Changing a nanobody against the UPF0250 protein ENK20_04230

The target is UPF0250 protein ENK20_04230 from Gammaproteobacteria.

Target sequence: MAGDRLELPGIEFPCDFAVKAIGPAGGGLEGEVVAVVRRHAPDLGEGAVRTRPSAGGRYLAVTVRLRARSREQLERIYRELHALESVLMVL

Starting nanobody, numbered sequentially rather than by an antibody scheme: DVQLVESGGGVVQPGGSLRLSCVASGYTDGISWMGWYRQAPGKEREKVAHINSRGYINYADSAKGRFTISRDESKNTVYLQMNSLRPEDTAAYYCRAADEDDIEFYWGQGTLVTVSS

Modelled complex:
């Protein structure tokens, strides 16, 4: 897919990586995001998932820390996160 | 506050090209995501393309293969190169940016693109 490439200058794998997805609060965003990441990184550790609501409470940021094994793994995670209707952006 | 100013819109014939620019100004340090939306008359505003701070790019299906998003080194300016334009690409094109730290979203005022014979 054109344009689905991550620019990761200087990164060497395996590495610790944090993926952040942002979307509307009050839905199932956390569960959906975690399910996508765990499908591609099944060894998520305890405490891998953190959430932070926006100041107005309308949005939720879900951060998932993982041991990334390759650029391709991360690109698949990013692609699948973007396919979630509840996800507005992925960082 | 962050302000977004789009430019580069205009009138072109089918098959033509345009390059849109969006410049972010103000307190831009936290801007980590930029992208383009469009709204044709009578339709909902829809995503066209976006790029995040890690360089990941996502395109709407309607843009794939014809449009290219890019960002300058300062990360304060995003571009949309539009090739092989069709009448259905006629719309107001809006820049959008986000500050991930505060989870804040900003819109530009839009630039009009008209594709017609």
């Amino acid at each position: 897919m054109a344009g689905d490439r991550l620019e990761l200058p200087g990164i060497e794998f395996p590495c610790d990586f944090a993926v952040k997805a942002i979307g509307p609060a009050g839905g199932g965003l956390e569960g959906e995001v975690v399910a996508v990441v765990r499908r591609h990184a099944p060894d998520l550790g305890e405490g891998a998932v953190r959430t932070r609501p926006s100041a107005g409470g309308r949005y939720l940021a879900v951060t998932v820390r993982l041991r990334a094994r390759s650029r391709e793994q991360l690109e698949r995670i990013y692609r699948e996160l973007h396919a979630l209707e509840s996800v507005l952006m992925v960082l | 506050d962050v302000q977004l100013v789009e430019s580069g819109g205009g009138v072109v014939q089918p098959g033509g090209s345009l390059r849109l620019s969006c410049v972010a100004s103000g307190y831009t340090d936290g801007i980590s995501w930029m992208g383009w939306y469009r709204q044709a008359p009578g339709k909902e505003r829809e995503k066209v393309a976006h790029i995040n701070s890690r360089g990941y790019i996502n395109y709407a299906d309607s843009a794939k293969g014809r449009f290219t998003i890019s960002r300058d080194e300062s990360k304060n300016t995003v571009y949309l190169q539009m090739n092989s334009l069709r009448p259905e690409d006629t719309a107001a094109y809006y820049c959008r940016a986000a500050d991930e730290d505060d989870i804040e979203f900003y819109w530009g005022q839009g630039t009009l693109v008209t594709v017609s014979s």

Every structure and binding outcome here is a model's prediction, not a measurement.

Q: What does p.Asn58Ile do in the binder's CDR2?

A: It is predicted to be harmless, and the starting design remains the incumbent. Asparagine and isoleucine both rest against His82 on a target helix, so this contact does not appear to need a polar amide.

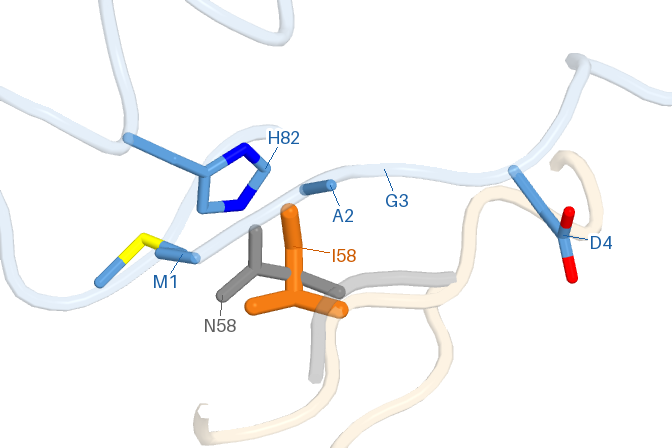
Binder change p.Asn58Ile near target Gly3, Asp4 and His82, with the old side chain gray, the new one orange and target residues blue. Dashes in these pictures mark polar contacts in a single prediction; only those that persist from model to model count as bonds in the text.

Q: What about p.Ser32Met, in CDR1?

A: The ranking hardly moves, and the incumbent stays. Serine only grazes Leu91, the target's last residue, and the longer, greasier methionine does no more.

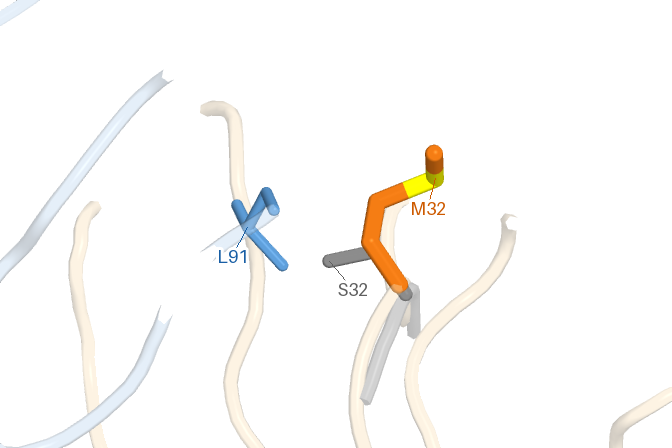
Binder change p.Ser32Met beside target Leu91.

Q: How does an aromatic ring fare there, with p.Ser32Tyr?

A: This too is predicted to be harmless, and it is not kept. Tyrosine merely brushes target Leu91, suggesting that the extra bulk finds little target surface to cover.

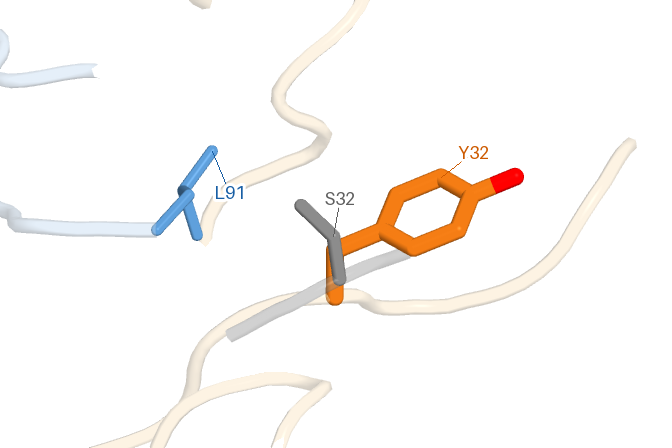
Binder change p.Ser32Tyr beside target Leu91.

Q: What follows from p.Tyr56Thr/p.Asn58Thr, both in CDR2?

A: The variant ranks far worse and is dropped. In the incumbent, binder Tyr56 lies against target Asp4, Leu6, Tyr78 and His82 and hydrogen-bonds to the backbone of Arg79, linking an N-terminal loop to the helix. With the threonines, the model cannot place the binder reliably. Threonine is probably too short to span that gap, though the loss of binder Asn58 may contribute.

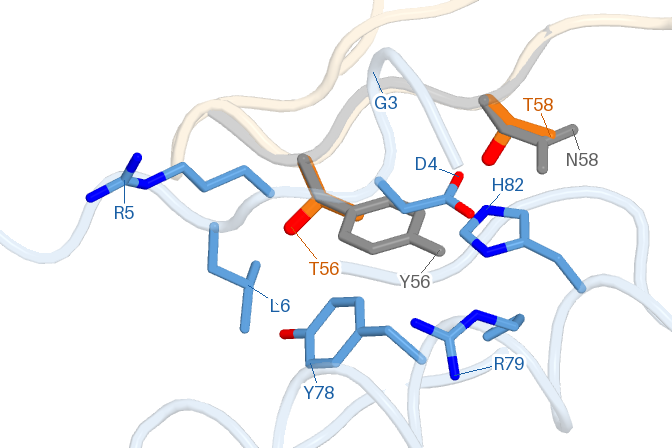
Binder changes p.Tyr56Thr/p.Asn58Thr, laid onto the earlier design's pose, near target Asp4, Leu6, Tyr78, Arg79 and His82.

Q: How does p.Ser32Ile/p.Tyr56Asn compare with the incumbent?

A: It is less likely to bind, by the model, and is set aside. Binder Ile32 now packs against target Leu91. Binder Asn56 retains target Leu6 and bonds to the Glu7 backbone, but gives up tyrosine's hold on the helix. Its neighbors Arg54 and Ile57 also lose hydrogen bonds to the target. The missing ring is the likelier cause, although neither change is tested alone.

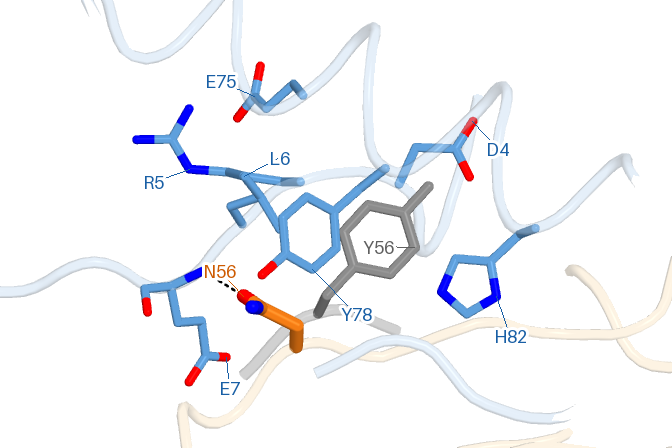
Binder change p.Tyr56Asn near target Leu6, Glu7, Tyr78 and His82.

Q: And p.Tyr56Phe/p.Ile57Asn?

A: The pair ranks about level with the incumbent, which stays. Phenylalanine preserves the packing against target Asp4, Leu6, Tyr78 and His82, while the hydrogen bond to Arg79 disappears. Binder Asn57 only skims the target's N-terminal loop, losing isoleucine's packing and backbone bond with Gly3. At binder position 56, the ring seems to matter more than its hydroxyl.

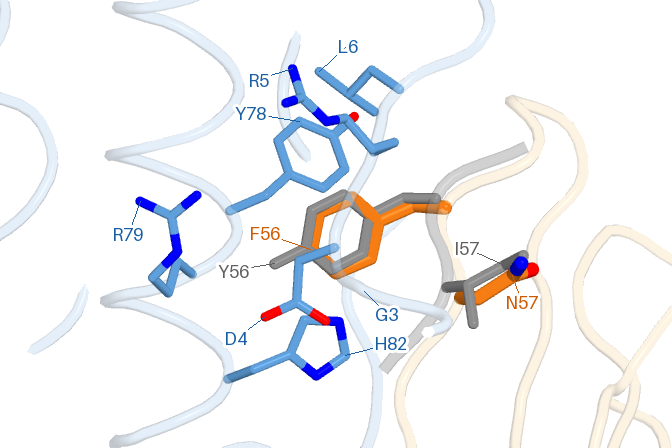
Binder changes p.Tyr56Phe/p.Ile57Asn near target Gly3, Asp4, Leu6, Tyr78, Arg79 and His82.

Q: What does p.Ile103Leu do in CDR3?

A: The model finds it harmless, and it is not adopted. Isoleucine sits against target Arg52, Ser54 and Tyr59; leucine keeps Ser54 but otherwise leans on Ile22 and Ala61. Moving the side chain's branch apparently trades one patch of the target's strands for a comparable one.

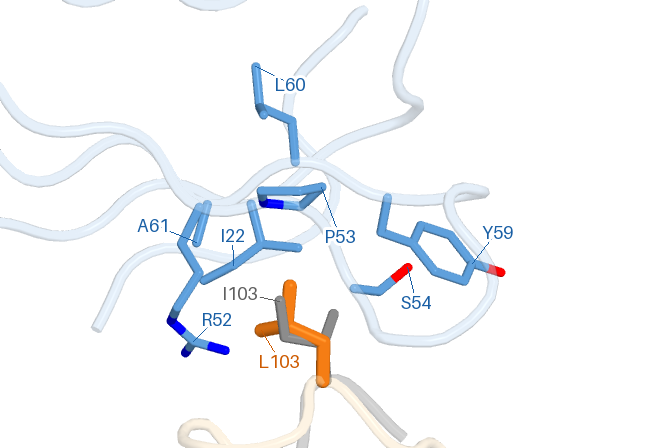
Binder change p.Ile103Leu near target Ile22, Arg52, Ser54, Tyr59 and Ala61.

Q: What comes of p.Trp33Gly/p.Tyr59Ser, in CDR1 and CDR2?

A: The pair is predicted to be helpful and becomes the incumbent. Binder Trp33 packs against target Met89 and Leu91, which glycine scarcely reaches. Binder Tyr59 only skirts target Ala2 and Gly3, and serine makes no lasting contact. Meanwhile binder His50 switches from target His82 to Met89, and binder Ser32 settles against target Leu91. Removing bulk may let the surfaces fit differently, but neither change can be credited alone.

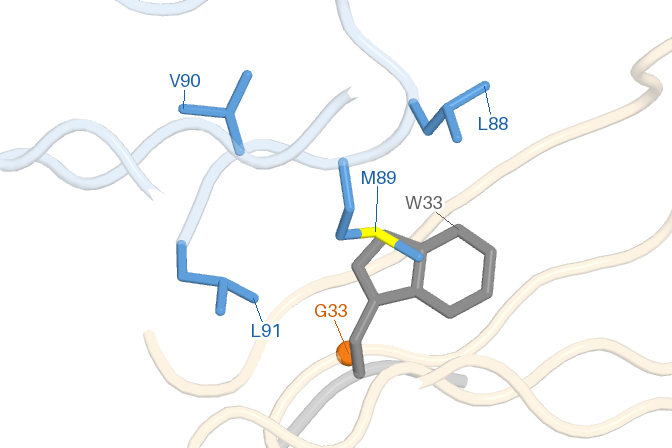
Binder change p.Trp33Gly near target Met89 and Leu91.

Q: How does p.Asn58Ile fare on this incumbent?

A: It now ranks worse and is not kept. Isoleucine adds target Asp4 and Tyr78 to the existing His82 contact. However, binder His50 leaves target Met89, and binder Arg54 and Tyr56 lose their bonds to the backbones of target Glu7 and Arg79. The new packing may displace its neighbors. A change tolerated in one background need not be tolerated in another.

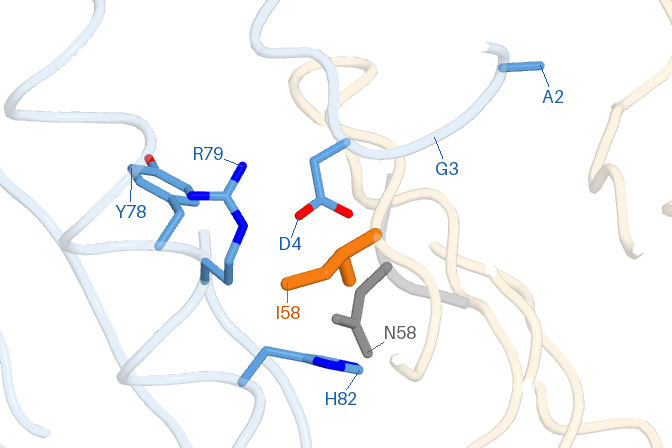
Binder change p.Asn58Ile near target Asp4, Tyr78 and His82.

Q: What happens with p.Ile103Val?

A: The design is more likely to bind, by the model, and takes over as incumbent. Valine keeps target Ser54, Tyr59 and Ala61, lets go of Ile22 and Arg52, and picks up Leu60. Elsewhere, binder Arg54 gains packing against target Leu6. Valine is still hydrophobic but one carbon smaller, which plausibly lets CDR3 sit more snugly on the target's strands.

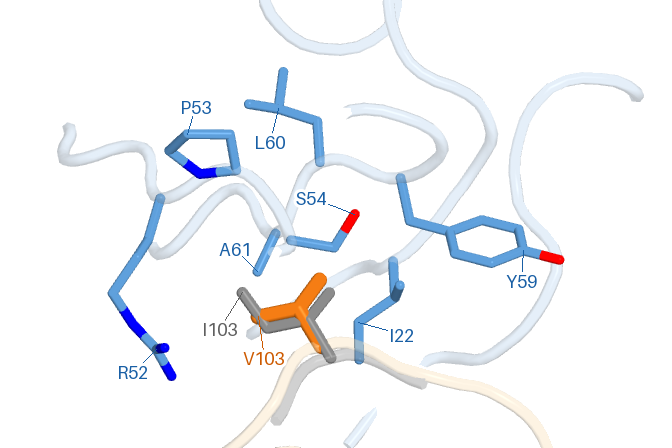
Binder change p.Ile103Val near target Ile22, Arg52, Ser54, Tyr59, Leu60 and Ala61.

Q: What is the effect of p.Ser32Asp/p.Asn58Pro?

A: The prediction is that it is very harmful, so the incumbent stays. The new residues still meet the same partners, target Leu91 and His82, but binder Arg54 loses target Leu6 and binder Tyr56 loses target His82. Proline may distort the backbone, or aspartate's charge may sit badly by the target's C-terminus; this trial cannot separate the two.

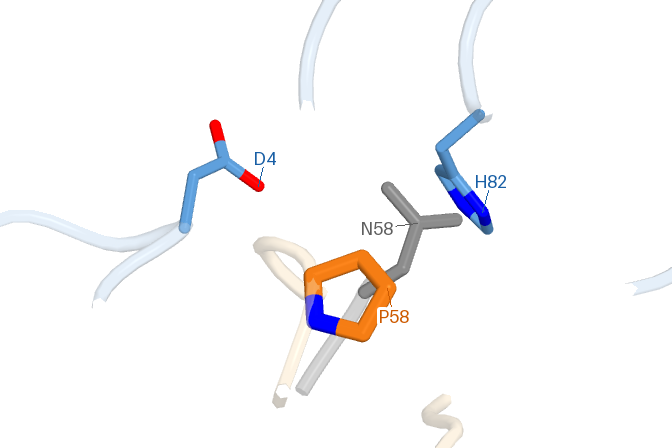
Binder change p.Asn58Pro near target Asp4 and His82.

Q: What about p.Arg96Tyr, at the base of CDR3?

A: It ranks far worse and is discarded. Arginine has only glancing contact with target Tyr59 and Leu88, whereas tyrosine bonds to the Leu88 backbone and packs against Met89. Binder framework residues Tyr37 and Lys47 also engage the target. Yet binder Arg54 loses target Leu6 and Glu7, and binder Tyr56 loses target Asp4. The new contacts may pull CDR2 away from the target's N-terminal loop.

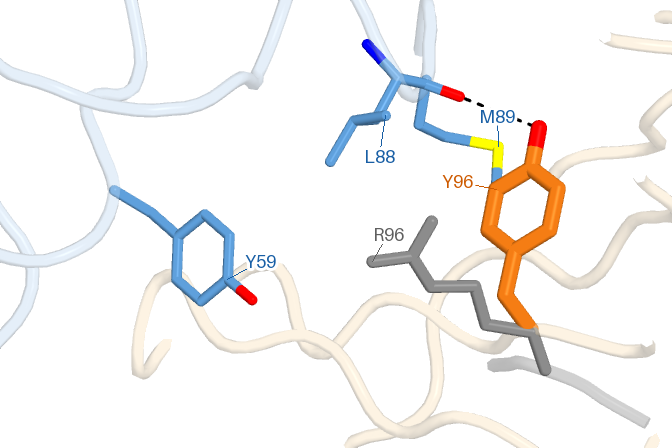
Binder change p.Arg96Tyr near target Tyr59, Leu88 and Met89.

Q: Where does p.Gly55Tyr/p.Asn58Leu leave the design?

A: It is much less likely to bind, by the model, and the incumbent stands. Binder Gly55 is barely in contact with target Arg5 and Glu7. Tyrosine there packs against target Leu6 and Tyr78, and binder Arg54 loses both of those partners, which suggests crowding. Binder Leu58 and Tyr56 also come away from target His82. Either change could be responsible.

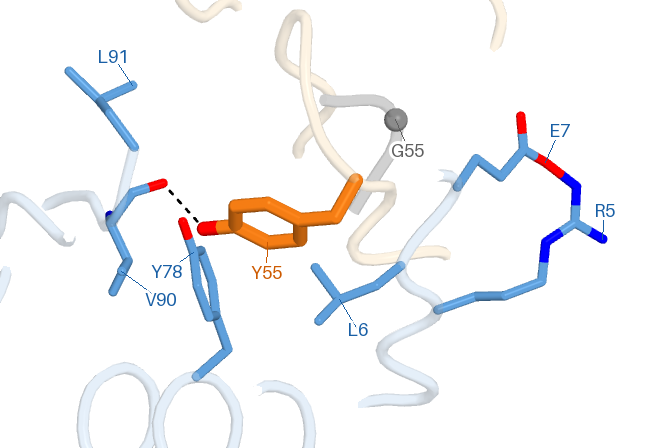
Binder change p.Gly55Tyr near target Arg5, Leu6, Glu7 and Tyr78.

Q: What does p.Arg54Tyr do in CDR2?

A: It ranks better and is carried forward as the incumbent. Tyrosine keeps arginine's packing against target Leu6 and Phe17 and its backbone bond with Glu7, giving up a hydrogen bond to Tyr78 while adding Leu8. An uncharged ring probably suits this hydrophobic cluster better than a flexible, charged chain. Binder Val103 also gains target Ile22 and Pro53, and binder Asn52 moves its backbone-directed hydrogen bond from target Val90 to Leu91.

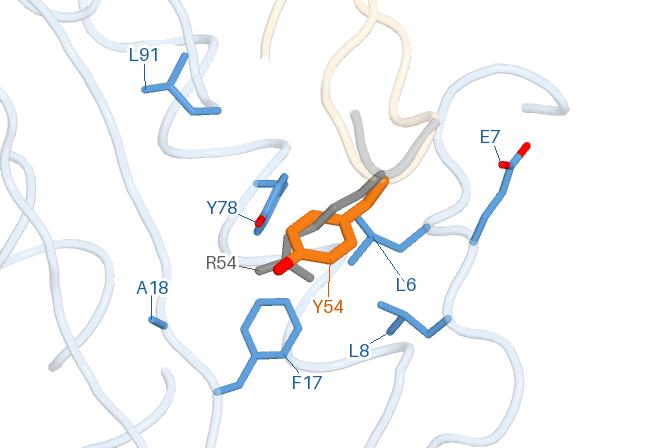
Binder change p.Arg54Tyr near target Leu6, Glu7, Leu8, Phe17 and Tyr78.

Q: How does the model judge p.Ser53Asn/p.Tyr56Arg?

A: The pair is predicted to be severely harmful and is dropped. No dependable bound arrangement emerges, so the new contacts are unknown. Binder Ser53 has little contact beyond brushing target Leu91, while binder Tyr56 bridges the target's loop and helix. Arginine is long but probably a poor substitute for that ring, although Asn53 may share the blame.

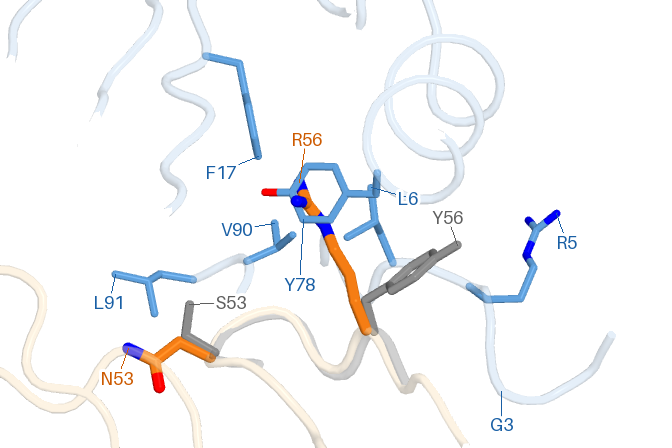
Binder changes p.Ser53Asn/p.Tyr56Arg, laid onto the earlier design's pose, near target Leu6, Tyr78 and Leu91.

Q: What results from p.Ser32Phe?

A: The design ranks worse, leaving the incumbent in place. Like serine in this background, phenylalanine hardly reaches target Leu91. Binder Val103 loses target Ile22, but binder Ala98 and Glu100 gain packing, so the contacts do not clearly explain the decline.

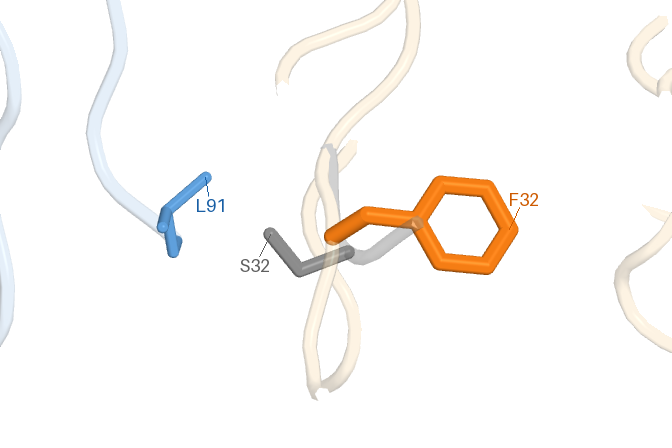
Binder change p.Ser32Phe beside target Leu91.

Q: What happens with p.His50Gly, at the start of CDR2?

A: The model makes it far less likely to bind, and it is not retained. Histidine rests on target Met89, while glycine has no stable contact. Binder Asn52 loses its hold on target Leu91, and binder Glu100 exchanges its salt bridge with target Lys20 for a backbone hydrogen bond. New contacts from binder Glu104 do not compensate. With binder position 33 already glycine, removing this ring may leave the target's final strand poorly supported.

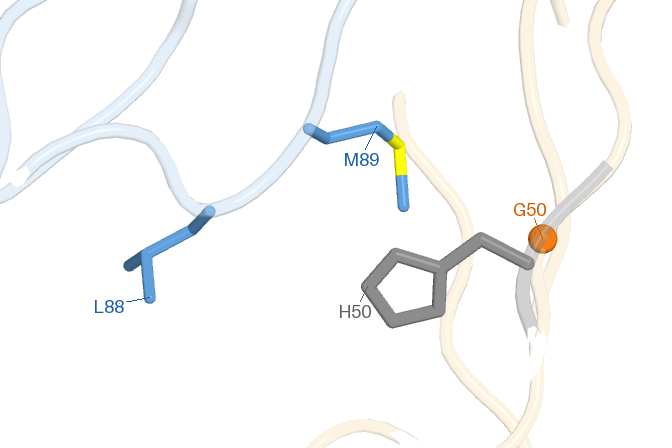
Binder change p.His50Gly near target Leu88 and Met89.

The best design overall carries p.Trp33Gly/p.Arg54Tyr/p.Tyr59Ser/p.Ile103Val. It ranks far better than the start, and its interface is predicted with confidence.

Final sequence: DVQLVESGGGVVQPGGSLRLSCVASGYTDGISGMGWYRQAPGKEREKVAHINSYGYINSADSAKGRFTISRDESKNTVYLQMNSLRPEDTAAYYCRAADEDDVEFYWGQGTLVTVSS

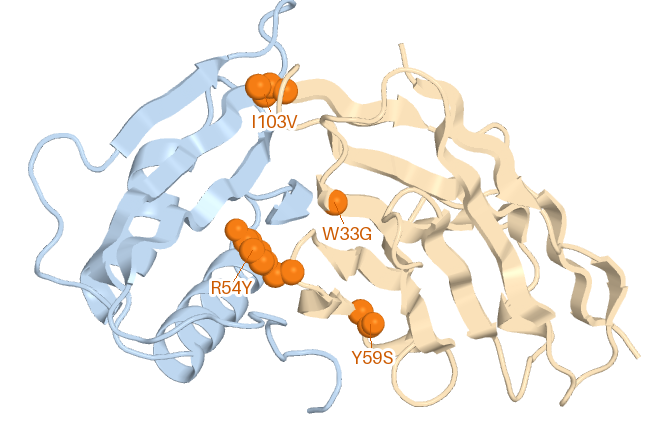
The whole final complex, with the target pale blue, the binder pale orange and the side chains that differ from the start as orange spheres.

Q: What does this target want from a binder?

A: The predictions favor aromatic rings at two CDR2 positions. Binder Tyr54 covers target Leu6, Leu8 and Phe17, while binder Tyr56 spans from the target's N-terminal loop to Tyr78 and His82; phenylalanine also appears tolerated at 56. Nearby, they favor keeping binder Gly55 and Asn58, along with His50 against target Met89 and Asn52 against target Leu91.

In CDR3, they favor a compact hydrophobic valine at 103, on the surface around target Ile22, Tyr59 and Ala61. Binder Phe105 covers target Ile22, Tyr59, Leu88 and Met89, binder Glu100 pairs with target Lys20, and the backbones of binder Glu100 and Asp101 bond to target Arg52, though no trial changes these three positions. Small residues at binder positions 33 and 59 are favored as a pair.

The predictions argue against a nonaromatic residue at binder position 56, though each was tried alongside another change, and against glycine at 50 or tyrosine at 96. Added bulk at 32 brings no predicted gain. Above all, they disfavor new contacts that come at the cost of CDR2's hold on the target's N-terminal loop and helix.